Nanobody side chains at the surface of dihydroneopterin aldolase

Burying a protein surface means stripping it of water, which pays off at greasy side chains but is costly wherever a charge or backbone group is left without a partner. This site on 7,8-dihydroneopterin aldolase from Alphaproteobacteria mixed all three, across leucine-bearing strands, a charged helix and adjoining loops. Every structure and effect described here came from a computer prediction, and none was measured.

Target sequence: MAITRIFIRNLELLARIGIHGHEQGMPQPVRINVDLEAEASPRQDSVEEVVDYETIANGIRDIIADGHINLAETLAERIAAKCLADARVSKARIRVEKLHALQGAEAAGVEIERP

Starting nanobody: QVQLVESGGGSVQAGGSLRLSCAASGNIDSIILIGWFRQAPGKEREGVAALDTKFGNPYYADSVKGRFTVSLDNAKNTVYLQMNSLKPEDTALYYCAATDMLGPGGILSPESYDYWGQGTQVTVSA

Computed backbone of the complex, before any changes:
Amino acid sequence: MAITRIFIRNLELLARIGIHGHEQGMPQPVRINVDLEAEASPRQDSVEEVVDYETIANGIRDIIADGHINLAETLAERIAAKCLADARVSKARIRVEKLHALQGAEAAGVEIERP
Amino acid sequence: QVQLVESGGGSVQAGGSLRLSCAASGNIDSIILIGWFRQAPGKEREGVAALDTKFGNPYYADSVKGRFTVSLDNAKNTVYLQMNSLKPEDTALYYCAATDMLGPGGILSPESYDYWGQGTQVTVSA
Repeated sequence: MAITRIFIRNLELLARIGIHGHEQGMPQPVRINVDLEAEASPRQDSVEEVVDYETIANGIRDIIADGHINLAETLAERIAAKCLADARVSKARIRVEKLHALQGAEAAGVEIERP
Repeated sequence: QVQLVESGGGSVQAGGSLRLSCAASGNIDSIILIGWFRQAPGKEREGVAALDTKFGNPYYADSVKGRFTVSLDNAKNTVYLQMNSLKPEDTALYYCAATDMLGPGGILSPESYDYWGQGTQVTVSA
């Protein structure tokens, strides 16, 4: 069966994330990368036949909109779970980067792959 | 101080469209979120849509996804809410709100916002 990779590159958002006191209530820029593997090439030119990356991006925004998240790994897990809720998605790789987390580094964060 | 002035409210029939405007002025350079809230009679104020000013990410309540679009005109310091496919349930007083830091709630929670407009009425008849 053919595998289609759907991806989002460098989605940047303001997120309340982190465990340190100065991070509580203070949004930070995060960068998110999503790589999904899905089965099925569309036989018709129709958005209903493919995994829609706009729907995925809105799901990420919903997670961030909901409130403070302590760990970058927690955010990555929630994004992966949301992506895998679509039965057509067989694998999700999620990378969450905190852009201001480490002086001298462009970013620090986590990357997970599920399942 | 930040001042927010809404306009564009009115009456329409179900299925119609309206565009709300919110002109922002004052010390707006520090604003990180600006958005729209609404309050129907007898109900609590609820978030409708918001937009971060740094990256332009929009956020929507489930009840308006696919029907409403929030956007920002930086040159005019004006936030818009395009409301399509309006339903009687959308009838409410609509408020513009902004903040320079998030409060204790989420992005669509009224307690996260410090600055508020006076509101503009939207009425959708069956």

Residues are numbered sequentially along each chain, without an antibody numbering scheme. Each mutant was compared with the parent sequence, meaning the best design up to that point.

Were the binder to take on N57S, in CDR2, the predicted result would be a large loss of binding. Asn57 had hydrogen-bonded to the target's Glu12 backbone and Arg61 while packing against Leu13 and Arg61. The mutant had no reliable pose, perhaps because serine was too short to bridge strand and helix.

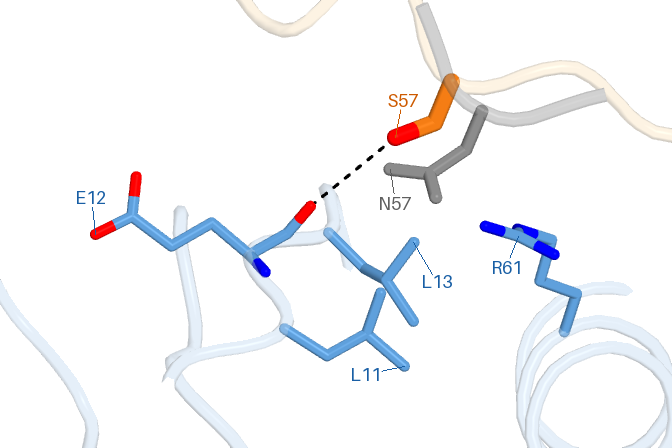
N57S near target Leu11, Glu12, Leu13 and Arg61, with the old side chain gray, the new one orange and target residues blue. The close-ups each come from a single predicted structure, whose polar contacts are dashed; the text counts only contacts that most of the models share.

For N57R with L102D, predicted binding went down steeply, and the complex could not be modelled with confidence. Arginine would bring a positive charge near target Arg61, while aspartate would put a charge where CDR3's Leu102 had rested on target Arg16 and Pro27. Either could have been responsible.

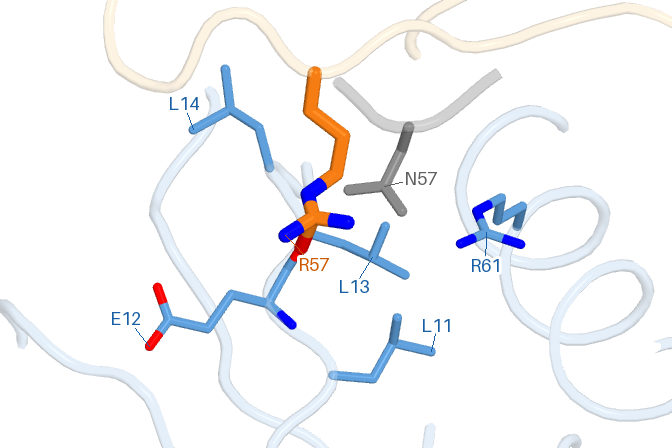
N57R near target Glu12, Leu13, Leu14 and Arg61.

The computed change in binding for I32F with F55S was a large decrease. Ile32 in CDR1 had leaned on target Pro27, and Phe55 in CDR2 had covered target Glu12, Leu13, Leu14 and Pro29. No dependable pose emerged, so crowding at the first position could not be distinguished from lost packing at the second.

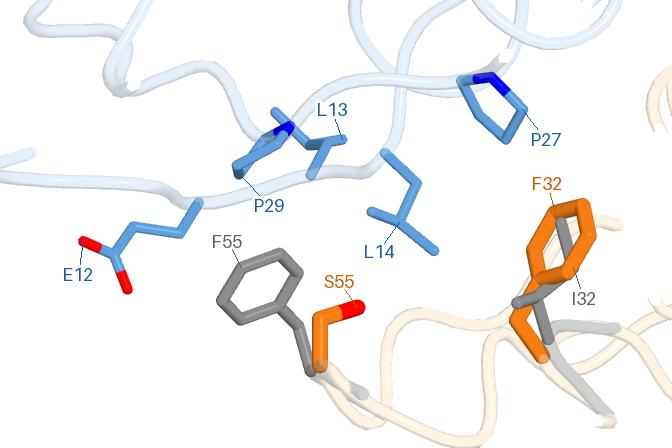
F55S and I32F, laid onto the parent's pose, near target Glu12, Leu13, Leu14, Pro27 and Pro29.

The modelled grip of the F55Y and G103A mutant neither tightened nor loosened. Tyrosine kept an aromatic ring on the same target patch. In CDR3, Gly103 had made a backbone hydrogen bond to target Arg16, whereas alanine only grazed that residue. The pair was tolerated but was not kept.

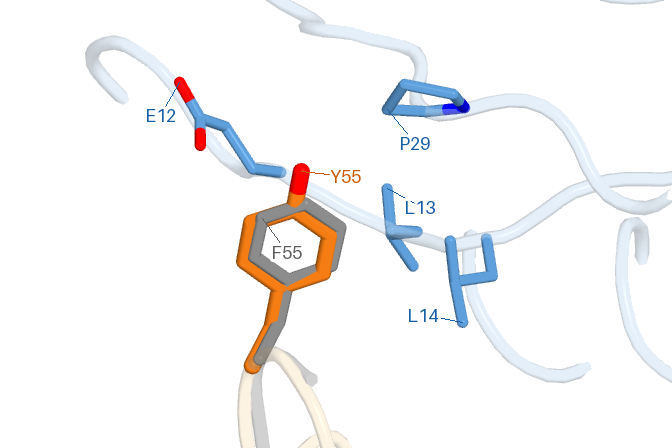
F55Y near target Glu12, Leu13, Leu14 and Pro29.

In silico, G106Q raised the expected affinity. Gly106 in CDR3 had only brushed target Arg16, Ala65 and Asp66. Glutamine packed against Asp66 and hydrogen-bonded to it, probably helping because its amide could reach the carboxylate and donate to it. This mutant became the parent sequence.

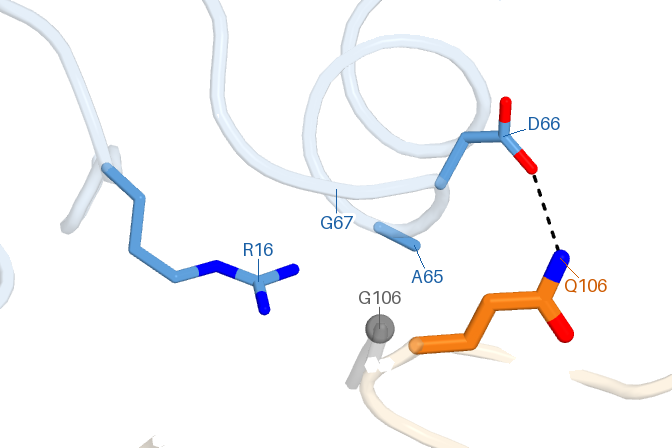
G106Q near target Arg16, Ala65, Asp66 and Gly67.

Were the binder to adopt M101N, in CDR3, predicted binding would be about the same. Methionine had scarcely reached target Gly25, and asparagine only skimmed Gly25 and Met26. Binder Gly103 gained a backbone hydrogen bond with Gly25, but this brought no clear benefit, and the parent sequence stood.

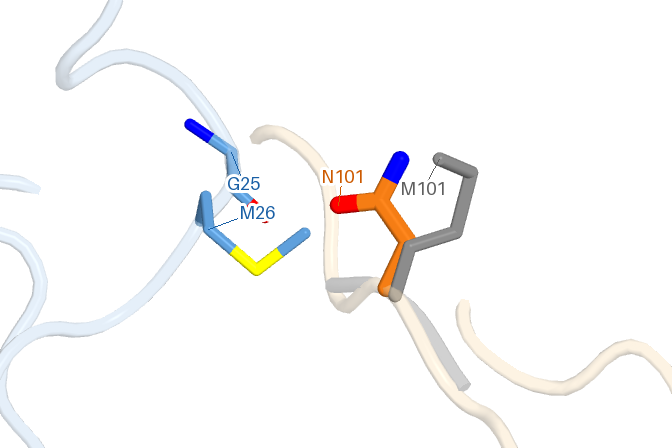
M101N near target Gly25 and Met26.

With D52Q, computed binding fell sharply. Asp52 in CDR2 had packed against target Leu14, and the mutant could not be placed with confidence. That contact hardly explained so large an effect, though the short carboxylate may also have supported the loop's shape.

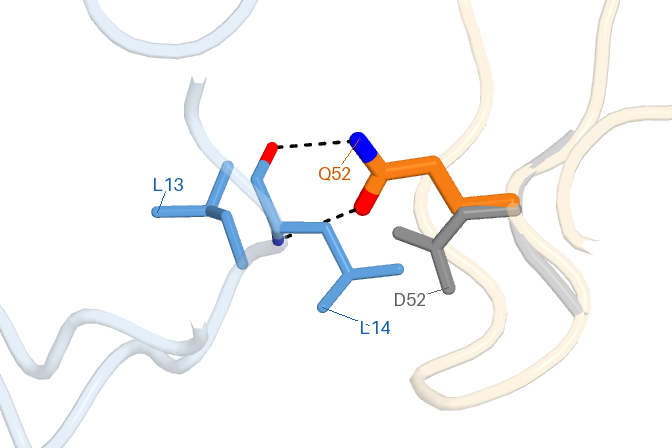
D52Q near target Leu13 and Leu14.

The predicted change for F55K was a large decrease in binding, with no trustworthy pose. A flexible, charged lysine was presumably a poor substitute for a flat ring over the target's Leu13, Leu14 and Pro29.

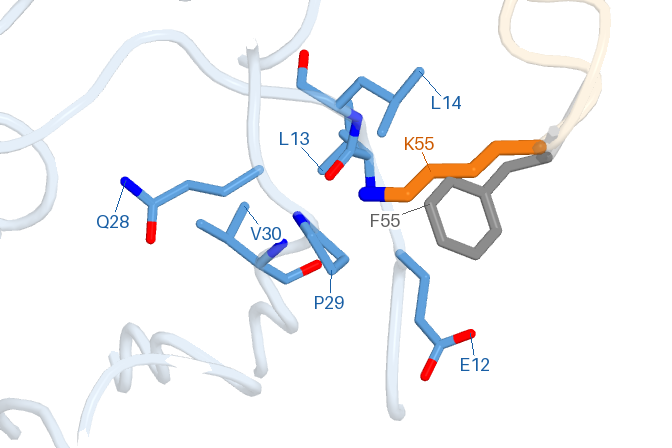
F55K, laid onto the parent's pose, near target Glu12, Leu13, Leu14 and Pro29.

The modelled grip of the G103L mutant loosened. The backbone hydrogen bond to target Arg16 survived, so the contacts did not explain the loss. Leucine found no packing partner and may have strained a turn that accepted glycine and, in the earlier pair, alanine.

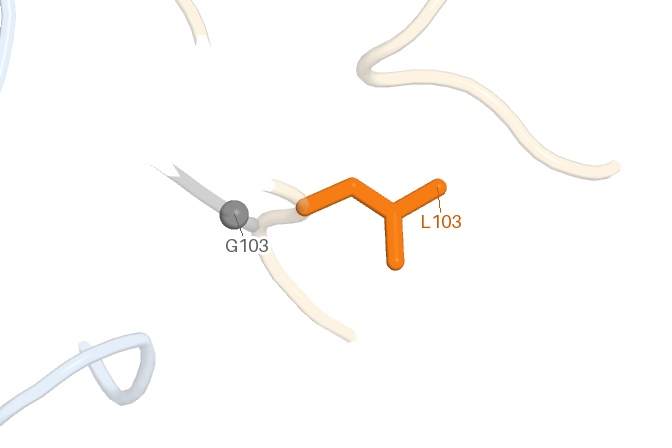
G103L, with no target residue close enough to be drawn.

In silico, L102P with G105N raised the expected affinity. Pro102 stayed against target Pro27 but gave up leucine's packing on Arg16, while Asn105 preserved glycine's backbone hydrogen bond to Arg16. Between them, binder Pro104 gained a backbone hydrogen bond with target His68. CDR3 may have settled into a better-fitting shape, although neither replacement was tested alone. Both entered the parent sequence.

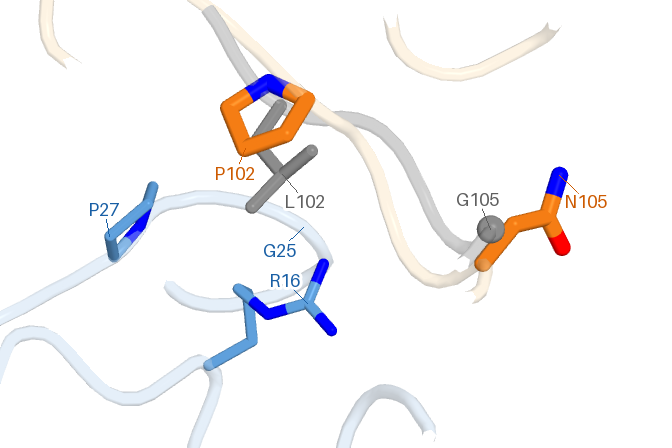
L102P and G105N near target Arg16, Gly25 and Pro27.

Were the binder now to take on M101N with I107L, the result would be a predicted improvement in binding. Met101 by this stage packed on target Met26, and asparagine did likewise. Leu107 kept isoleucine's packing and backbone hydrogen bond with target Ala65 and also lay against Arg16, perhaps because its branch sits farther from the backbone. M101N alone had been neutral, which hinted at leucine as the cause, but that was in a different parent. Both were carried forward.

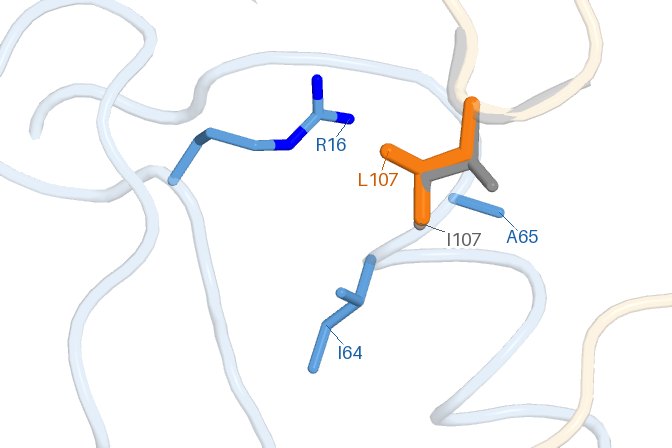
I107L near target Arg16, Ile64 and Ala65.

For I28T with D100L, predicted binding stayed put. Position 28 in CDR1 had no lasting target contact with either side chain, and Leu100 in CDR3 lost aspartate's faint touch on target Met26. Both seemed too peripheral to matter, and neither was kept.

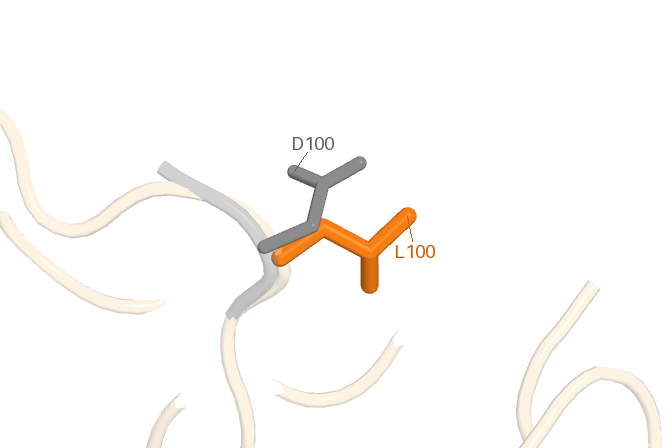
D100L, with no target residue close enough to be drawn.

The computed change for F55V with Q106W was a large decrease in binding, and the pose became uncertain. Valine removed the ring from the target's strand patch, while tryptophan displaced the amide that had bonded to target Asp66. The blame could not be divided.

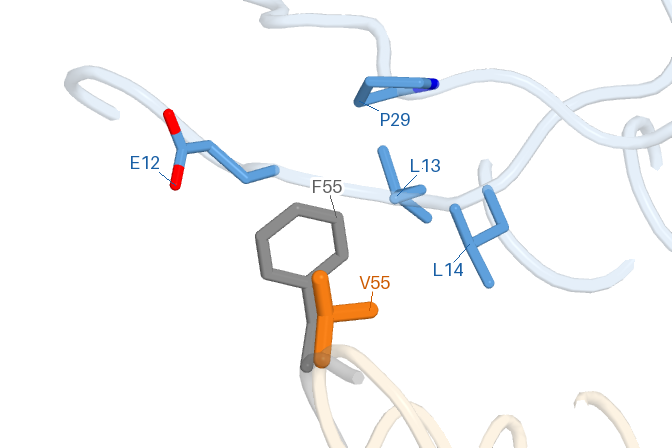
F55V, laid onto the parent's pose, near target Glu12, Leu13, Leu14 and Pro29.

The modelled grip of the I28T and K54V mutant was essentially unchanged. Thr28 again made no steady contact. In CDR2, valine packed on target Leu14 as lysine had, suggesting that this contact needed hydrocarbon more than charge. The parent sequence was retained.

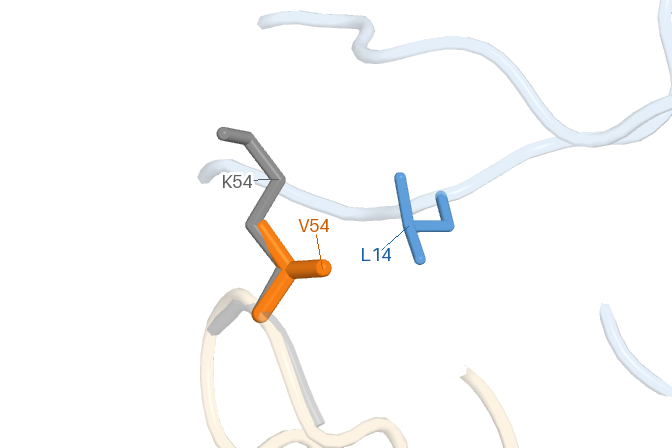
K54V, from the mutant also carrying I28T, near target Leu14.

In silico, K54V with D100L did not alter the expected affinity. Val54 again rested on target Leu14, and Leu100 had no steady partner. The added hydrophobic character apparently buried little new surface, and the pair was set aside.

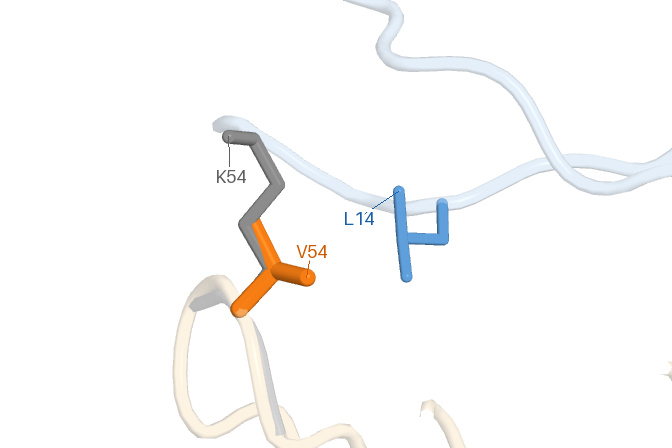
K54V, from the mutant also carrying D100L, near target Leu14.

Were the binder to take on F55L, a large loss of binding would be predicted. Leucine still met target Glu12, Leu13 and Leu14 but fell short of Pro29. Binder Asn57 also lost its packing on target Arg61, and the binder's Asp62 came close to the like-charged Asp62 of the target. The ring therefore seemed to help seat the binder in a way that an aliphatic side chain could not.

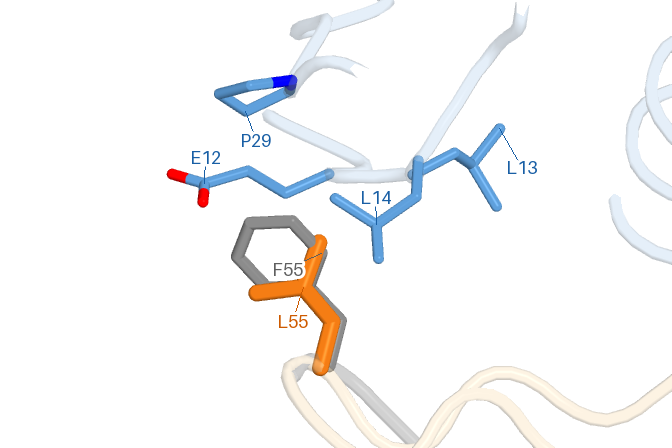
F55L near target Glu12, Leu13, Leu14 and Pro29.

The best design carried M101N, L102P, G105N, Q106 from the G106Q replacement, and I107L, all in CDR3. It had a confidently modelled interface and was predicted to bind far better than the starting nanobody.

Final nanobody: QVQLVESGGGSVQAGGSLRLSCAASGNIDSIILIGWFRQAPGKEREGVAALDTKFGNPYYADSVKGRFTVSLDNAKNTVYLQMNSLKPEDTALYYCAATDNPGPNQLLSPESYDYWGQGTQVTVSA

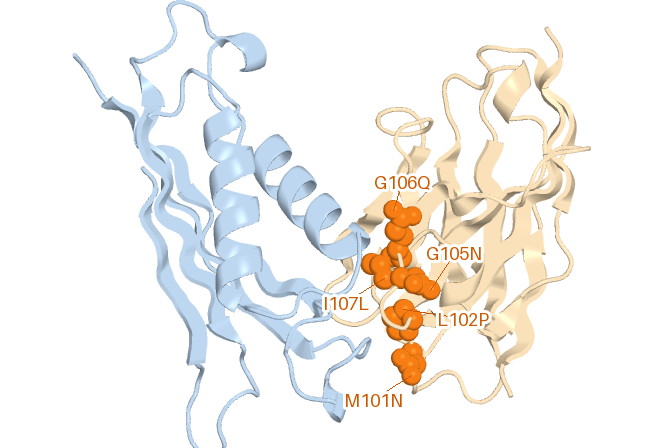
The final complex, with the target pale blue, the binder pale orange and side chains that differ from the start as orange spheres.

Against this target, the predictions favored keeping the CDR2 anchor: an aromatic ring at binder position 55 over target Leu13, Leu14 and Pro29, Asn57 bridging the Glu12 backbone and Arg61, and Asp52 beside Leu14. Binder Pro58 and Tyr59 also packed on the target helix, and framework Lys65 formed a salt bridge with target Asp62, though these were never varied.

In CDR3, they favored glutamine at 106 for target Asp66, Pro102 paired with Asn105 in a loop whose backbone bonded to target Arg16, Gly25 and His68, and Leu107, alongside Asn101, lying against target Arg16 and Ala65. They disfavored non-aromatic side chains at binder position 55, departures from Asn57, glutamine at 52 and bulk at 103, while the replacements tried at 28, 54 and 100 offered no predicted gain.